A minibinder for an HxlR-type helix-turn-helix protein

The binder covers a surface of helices, strands and a proline-containing loop on an HTH hxlR-type domain-containing protein from Methanomicrobiales. Basic side chains lie there among small hydrophobic patches. All structures and binding effects described here come from computation, with no experiment behind them.

Target: MAINSESDALPIHVYIRVIGGKWKPEILWFLRKGPVRFGELMKLIPGITQVTLTKNLRELEADGIVIRTVFPEIPPRVEYSLTEFGESVFPVLDAISAWGRRFFRYKKEIPEE

Starting binder, 92 residues: SRLERRLRALIRLLEDARETLEGVPSGRSAMAEIEAALAVVRELLASGKATEETVEHVFDYAFDPLYGFFEDLVEAGEFPSVEAVFDAYMNN

In silico complex, binder last:
Amino acid sequence: MAINSESDALPIHVYIRVIGGKWKPEILWFLRKGPVRFGELMKLIPGITQVTLTKNLRELEADGIVIRTVFPEIPPRVEYSLTEFGESVFPVLDAISAWGRRFFRYKKEIPEE
Amino acid sequence: SRLERRLRALIRLLEDARETLEGVPSGRSAMAEIEAALAVVRELLASGKATEETVEHVFDYAFDPLYGFFEDLVEAGEFPSVEAVFDAYMNN
């Protein structure tokens, strides 16, 4: 039982670990358009909880994909945005999205017998 | 008011977090962040000028250190997961 995907360091395993899952691609998609406040992300992603959103944002921040910025207003304004490295994931996400659309077209064209 | 009741509830949660952290080793700087959040929320409440927007903003600010506190409790073995801590404190 000593083998796991992290010990192999395969490129596809990095994707799964860093930006995979149900929530991270969608979070990144909304951050692509610019900085977003926590409460706005909650509204943009139906069904996500405060705990789940915070967990995912903290993981993305720890991996250097997202940055949390606190502006010294009264009360403070908190925004999440992409790092320069974080922006580099979009060619990958775009390709995944494009493949997904091709898959749905393929499924629609398969006869049900 | 409803907004003021929300701020007082947030203050109570932050105060509970502060009191709990006094007896828990921390791998994160949760206490300082909790104190900063308390100051922010108390200032808004004391102003008498809370709005839906400013209340949302202080919740945006305060939840991150609260999450860090929840993580500290899990790392200390007090709870099995952050979700369990959230459920215990927020009853949601």
């Amino acid at each position: 039982m000593a083998i796991n995907s992290e010990s192999d360091a395969l490129p596809i395993h990095v994707y799964i670990r860093v930006i995979g899952g149900k929530w991270k691609p969608e979070i990144l998609w909304f951050l692509r358009k610019g900085p977003v406040r926590f409460g706005e992300l909650m509204k943009l992603i139906p069904g996500i909880t405060q705990v789940t959103l915070t967990k995912n944002l903290r993981e993305l921040e720890a991996d250097g994909i997202v940055i949390r910025t606190v502006f010294p207003e009264i009360p403070p304004r908190v925004e999440y945005s992409l790092t320069e490295f974080g922006e580099s994931v979009f060619p990958v996400l775009d390709a995944i999205s494009a493949w997904g659309r091709r898959f749905f077209r393929y499924k629609k064209e398969i006869p049900e017998e | 008011s409803r907004l003021e009741r929300r701020l007082r509830a947030l203050i109570r949660l932050l105060e509970d977090a502060r009191e709990t952290l006094e007896g828990v080793p921390s791998g994160r700087s949760a206490m300082a962040e909790i104190e900063a959040a308390l100051a922010v929320v108390r200032e808004l409440l004391a102003s008498g000028k809370a709005t839906e927007e400013t209340v949302e903003h202080v919740f945006d600010y305060a939840f991150d250190p609260l999450y860090g506190f929840f993580e500290d409790l899990v790392e200390a073995g007090e709870f099995p997961s952050v979700e369990a801590v959230f459920d215990a404190y927020m009853n949601n």

The binder's third helix runs from the target's Arg37 and Lys43 to its Arg58 and Arg68. Helix 2 reaches target Pro76, and helix 4 meets target Val51. Each mutant is built on, and compared with, the working design, which changes only when a mutant does better.

1. For E83K, predicted binding is lower. Glu83, in helix 4, rests against target Val51, whereas lysine only grazes it, and the binder's Asp64 loses its salt bridge to target Arg68. A positive charge may suit this basic surface poorly.

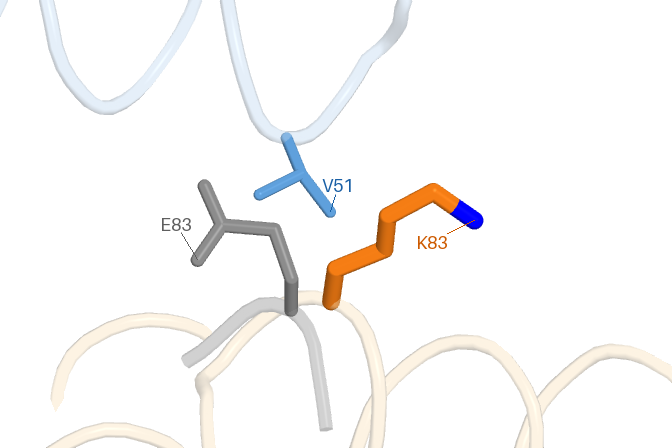
E83K beside target Val51, with the old side chain gray, the new one orange and target residues blue. Here and below, any dashes link polar atoms that lie close in one sampled model; the text follows the consensus of the predictions, so the two can differ.

2. The mutant V40I, E56A, Y67F, E71M is expected to fall behind the working design. Ile40 and Phe67 keep their predecessors' contacts, but helix 3 gives up the salt bridges from Glu56 to target Arg37 and Lys43, and from Glu71 to target Arg58. Lost charge pairing is a plausible cause, though no substitution is isolated.

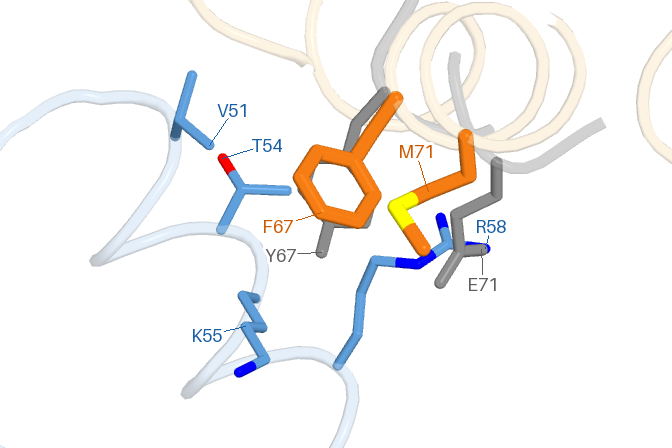
Y67F and E71M with target Val51, Thr54, Lys55 and Arg58.

3. With G68D applied, modelled binding is about the same. Aspartate turns a marginal helix 3 contact with target Arg58 into a salt bridge, while the binder's His57 loses its hydrogen bond to target Arg37. Gains and losses may cancel, and the substitution is not kept.

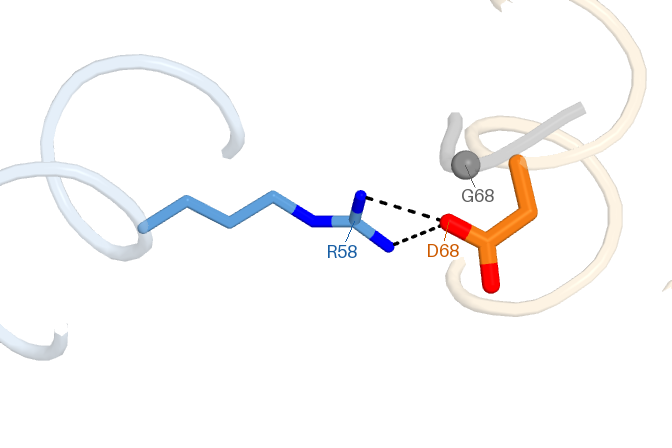
G68D with target Arg58.

4. Together, Y61I and Y67M sharply decrease predicted affinity. Tyr61 normally lies against target Val70, Pro76 and Val78, and Tyr67 against target Thr54, Lys55 and Arg58. Without these helix 3 rings the binder cannot be placed reliably, and either loss could be responsible.

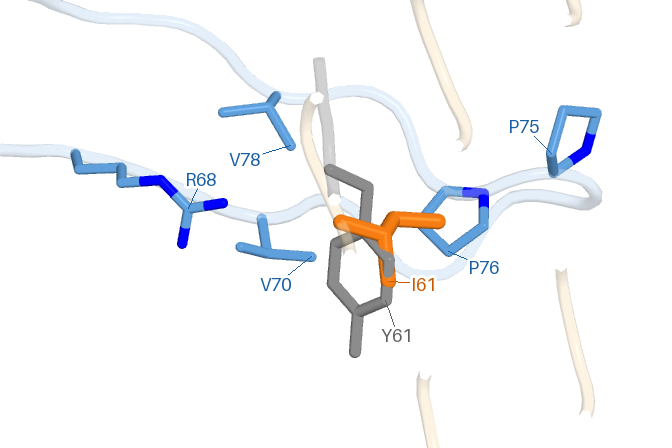
Y61I laid onto the earlier pose, with target Arg68, Val70, Pro75, Pro76 and Val78.

5. For D64E, computed binding is lower. Asp64, midway along helix 3, forms salt bridges with target Arg58 and Arg68. Glutamate touches both but pairs only with Arg58, suggesting that the shorter acid fits better between them.

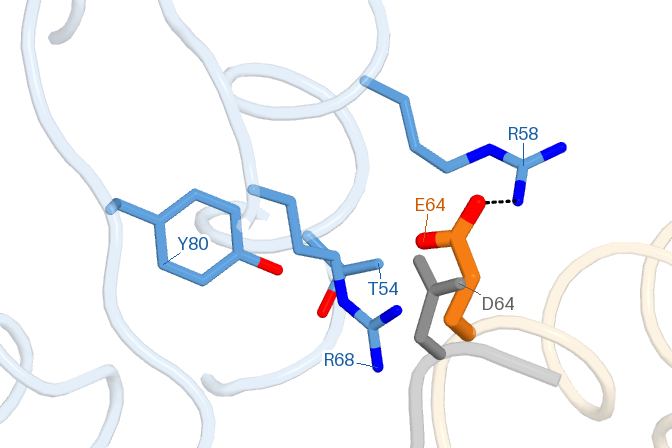
D64E with target Thr54, Arg58, Arg68 and Tyr80.

6. The combination E56R, D60R, Y61H, F63Y is predicted to finish far behind. No dependable complex emerges. Arginines replace acids that paired with target Arg37, so repulsion is plausible, but the rings facing target Pro76 and Gln50 also change.

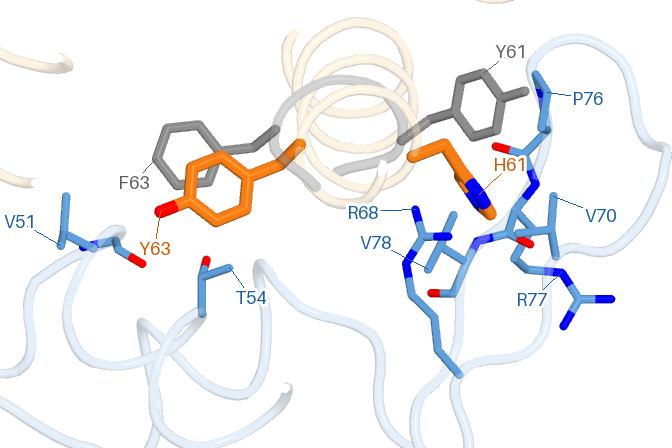
F63Y and Y61H laid onto the earlier pose, with target residues including Gln50, Thr54, Val70 and Pro76.

7. With R28F, D64P, Y67L and F86M, predicted binding is greatly reduced. The binder's placement becomes uncertain. Proline removes Asp64's salt bridges and may distort helix 3, but the rings against target Arg58 and Val51 disappear too. Binder Arg28 had no stable contact.

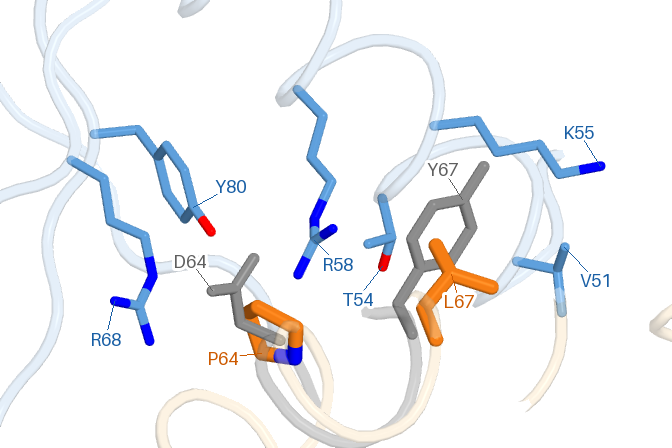
Y67L and D64P with target residues including Thr54, Lys55, Arg58 and Arg68.

8. The pair E33I and F86Y greatly decreases computed affinity. Glu33, in helix 2, had no persistent target contact, and Phe86, in helix 4, touched target Val51. The mutant has no trustworthy pose, and those contacts do not explain why.

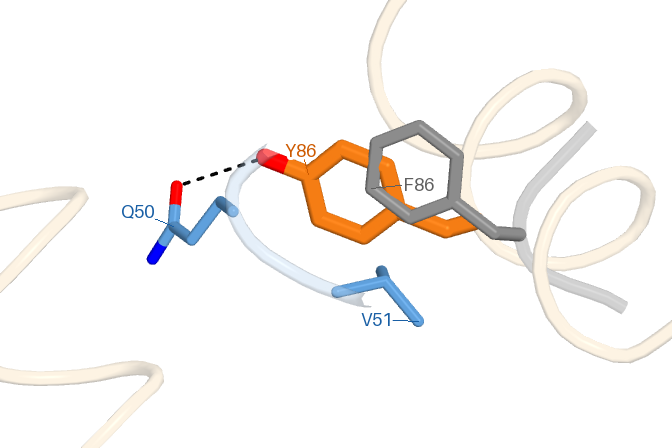
F86Y with target Gln50 and Val51.

9. For Y61T, predicted binding is much lower. This substitution alone leaves the docking unresolved. Threonine is probably too short to cover target Val70, Pro76 and Val78 as the tyrosine ring does, and its branching is also less favorable in a helix.

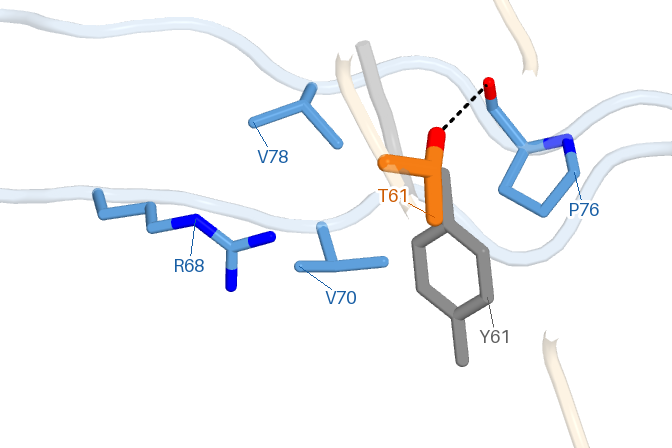
Y61T with target Arg68, Val70, Pro76 and Val78.

10. The mutant V40S, Y61R, D64S, A88E is expected to trail by a wide margin. It has no reliable pose, having lost both Val40 and Tyr61 from target Pro76 and the acid between target Arg58 and Arg68. Binder Ala88 made no lasting contact. Losing Tyr61 might suffice, judging from Y61T.

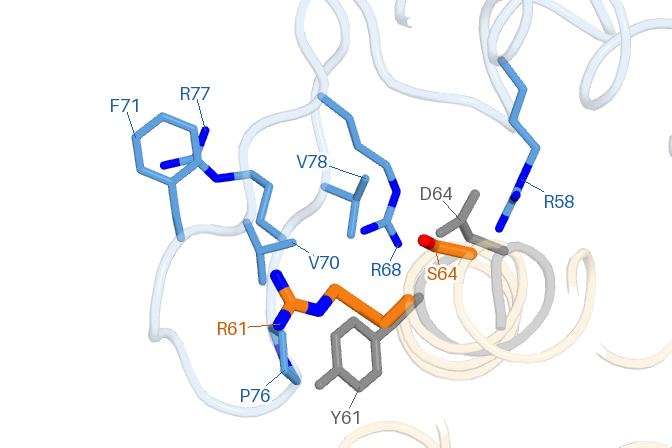
Y61R and D64S laid onto the earlier pose, with target residues including Arg58, Arg68, Val70 and Pro76.

11. With Y67F alone, modelled binding is reduced. The ring keeps target Thr54, Lys55 and Arg58 and adds Val51. However, the binder's Glu71 loses its salt bridge to target Arg58, and its Asp64 approaches the like-charged target Glu61. The hydroxyl may help organize this polar neighborhood.

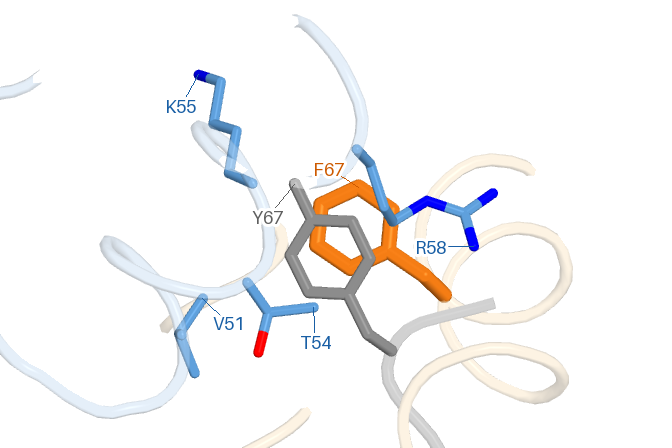
Y67F with target Val51, Thr54, Lys55 and Arg58.

12. Combining G68D with F86Y increases predicted affinity. Asp68 again pairs with target Arg58, while Tyr86 keeps target Val51 and adds packing and a hydrogen bond with Gln50. Since G68D alone was neutral, the new hydroxyl probably helps, at least alongside Asp68, which casts suspicion on E33I in mutant 8. Both substitutions enter the working design.

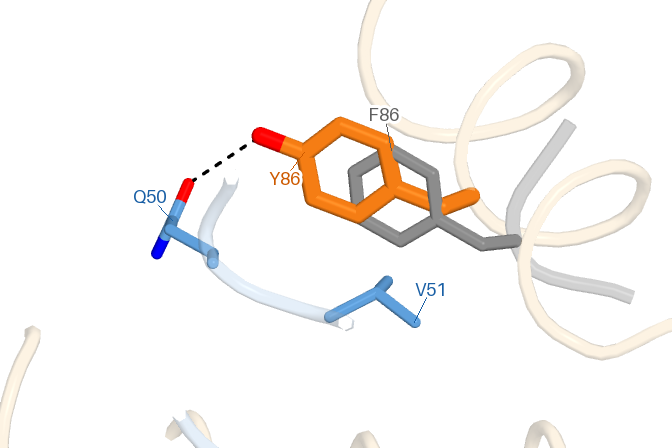
F86Y with target Gln50 and Val51.

13. For H57Q, Y61K, E83V and M90I together, computed binding is far lower. The model cannot settle on a complex. His57 had lain against target Arg37 and Arg77, Glu83 against Val51, and Met90 only lightly against Gln50. Replacing Tyr61 is again a likely contributor, though not isolated here.

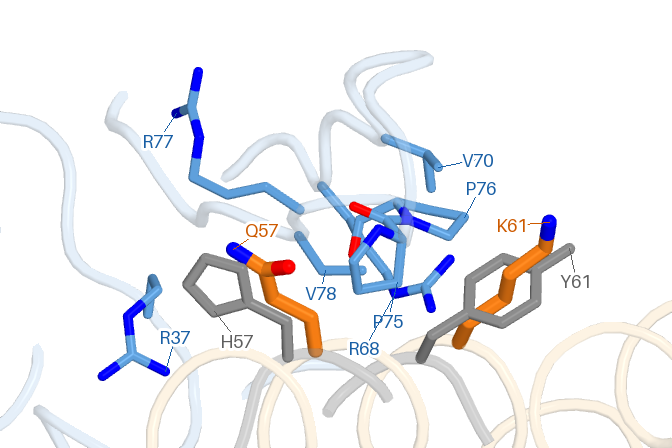
Y61K and H57Q laid onto the earlier pose, with target residues including Arg37, Val70, Pro76 and Arg77.

14. F63Q is predicted to come out ahead of the working design. Phe63, in helix 3, leaned on target Gln50. Glutamine keeps that contact, reaches target Phe38, and hydrogen-bonds to target Thr54 and Tyr80. An amide seems to suit these hydroxyls better than a nonpolar ring, even though binder Asp64 loses its salt bridge to target Arg68. Gln63 is carried forward.

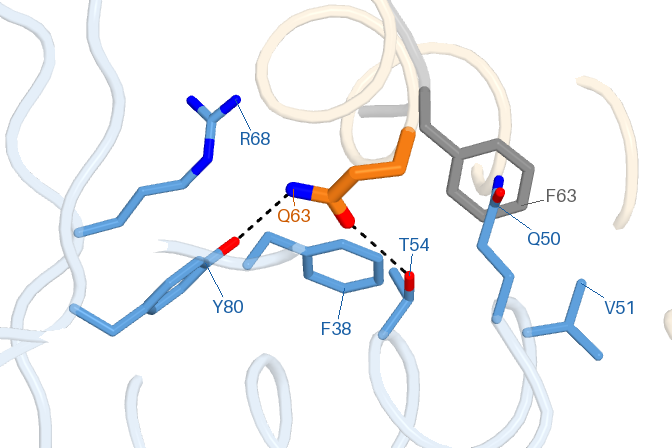
F63Q with target residues including Phe38, Gln50, Thr54 and Tyr80.

15. With D60N and F70Y, predicted binding drops steeply. Asp60 had touched target Phe38 and hydrogen-bonded to the Gly39 backbone, while binder Phe70 met target Val51. No convincing pose remains. Either the lost charge or the added hydroxyl could be at fault.

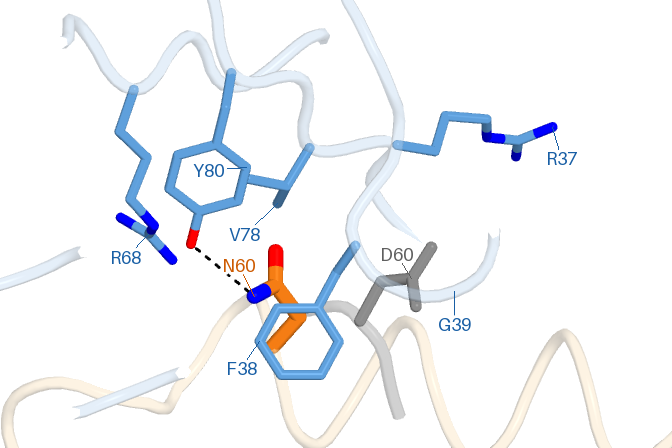
D60N with target residues including Arg37, Phe38 and Gly39.

16. F70M increases the binder's modelled affinity. Unlike phenylalanine, this helix 3 methionine makes no lasting contact with target Val51 or anything else. The binder shifts, pairing its Glu53 with target Lys43 and bringing its Glu56 to target Met42 and Gln50. Removing the ring may permit better seating, and Met70 is adopted.

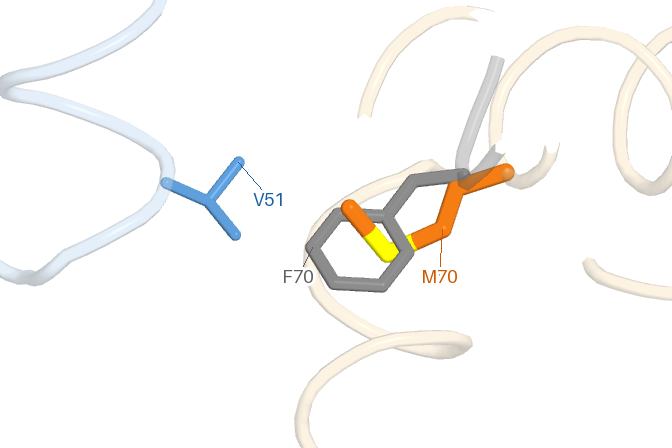
F70M with target Val51.

17. For E56Q, D68Q, V82A and A88E, predicted binding is lower. Gln56 preserves the contacts with target Met42 and Gln50, and Glu88 stays clear of the target. Gln68 forfeits the salt bridge to target Arg58, and Ala82 scarcely reaches target Val51. These losses may account for the decline.

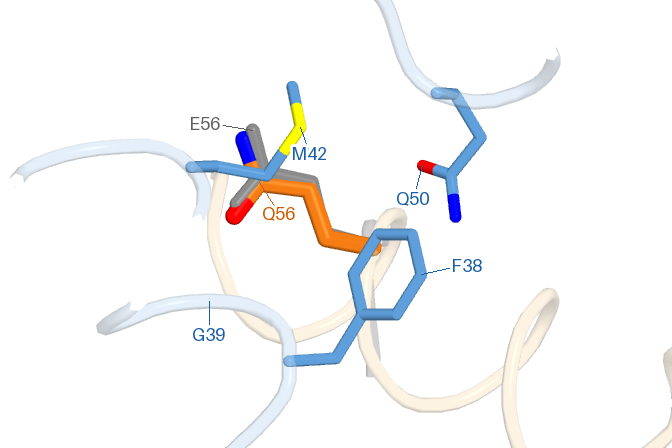
E56Q with target Phe38, Gly39, Met42 and Gln50.

18. The mutant V58A, F59Y, M70A, D72E is expected to move ahead. Among these helix 3 residues, Ala58 only brushes target Pro75, Tyr59 drops the old contact with target Gln50, and Ala70 and Glu72 make no stable contacts. The pose shifts again, bringing binder Val40 against target Pro76, and binder Leu44 and Thr54 against Pro75. The benefit looks indirect and cannot be assigned to one substitution. All four are kept.

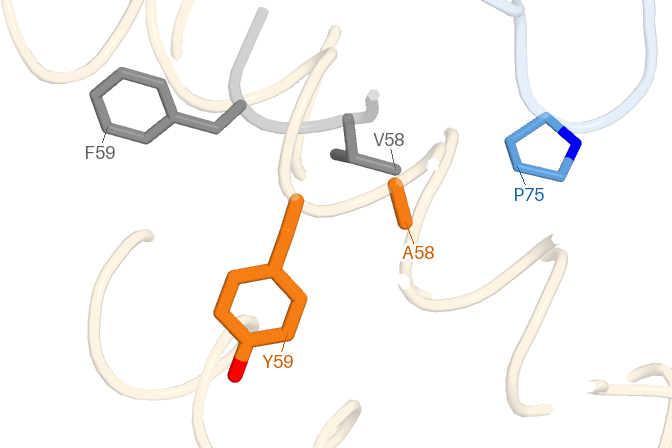
F59Y and V58A with target Pro75, the old binder laid onto the new pose.

19. With V40M, L44W, H57D and E71Y, computed binding is reduced. Met40 and Trp44 still cover target Pro75, and Asp57 pairs with target Arg37 but leaves Arg77. Tyr71 abandons the salt bridge to target Arg58. The binder's Glu56 also loses target Arg37, and its Gln63 loses the hydrogen bond to target Thr54. These polar losses may outweigh the gains.

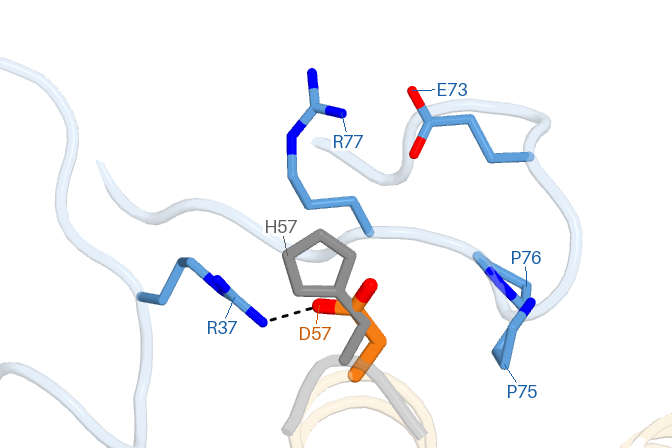
H57D with target Arg37, Glu73, Pro75, Pro76 and Arg77.

Mutant 18 is the best design overall, with a confidently modelled interface and far better predicted binding than the start. It carries V58A, F59Y, F63Q, G68D, F70A, D72E and F86Y.

Final binder: SRLERRLRALIRLLEDARETLEGVPSGRSAMAEIEAALAVVRELLASGKATEETVEHAYDYAQDPLYDFAEELVEAGEFPSVEAVYDAYMNN

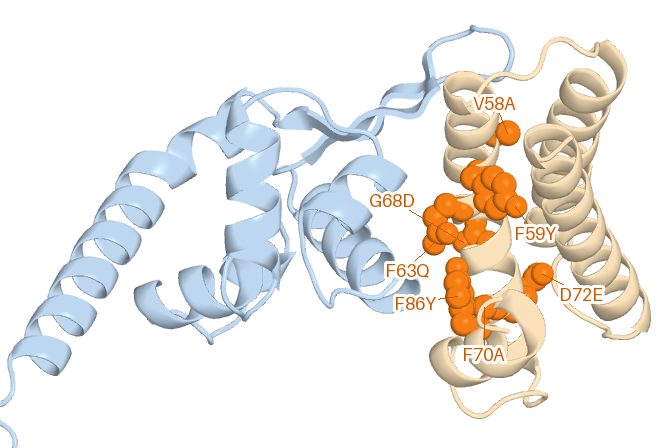
The final complex, with the target pale blue, the binder pale orange and side chains that differ from the start as orange spheres.

The predictions favor an acidic third helix facing this target's basic residues. Binder Glu56 and Asp60 serve target Arg37, with Glu56 also reaching Lys43. Binder Asp64, Asp68 and Glu71 surround target Arg58, and Asp64 also pairs with target Arg68. Aspartate is preferred to glutamate at 64, and an extra salt bridge does not guarantee a gain.

Between the charges, the models favor Tyr61 against target Pro76, with binder Val40, Leu44 and Thr54 covering neighboring Pro75. Polar groups suit the target's Gln50 to Arg58 helix: glutamine at binder position 63, and tyrosine at 67 and probably 86. Binder Val82 and Glu83 help cover target Val51, while position 70 does better without its ring.

The changes to avoid, on these predictions, are replacing Tyr61, which every time accompanied the loss of a reliable pose, removing Tyr67's hydroxyl, and putting lysine at 83. Neutralizing or reversing the interface acids also looks unfavorable, although that evidence comes mostly from combined substitutions.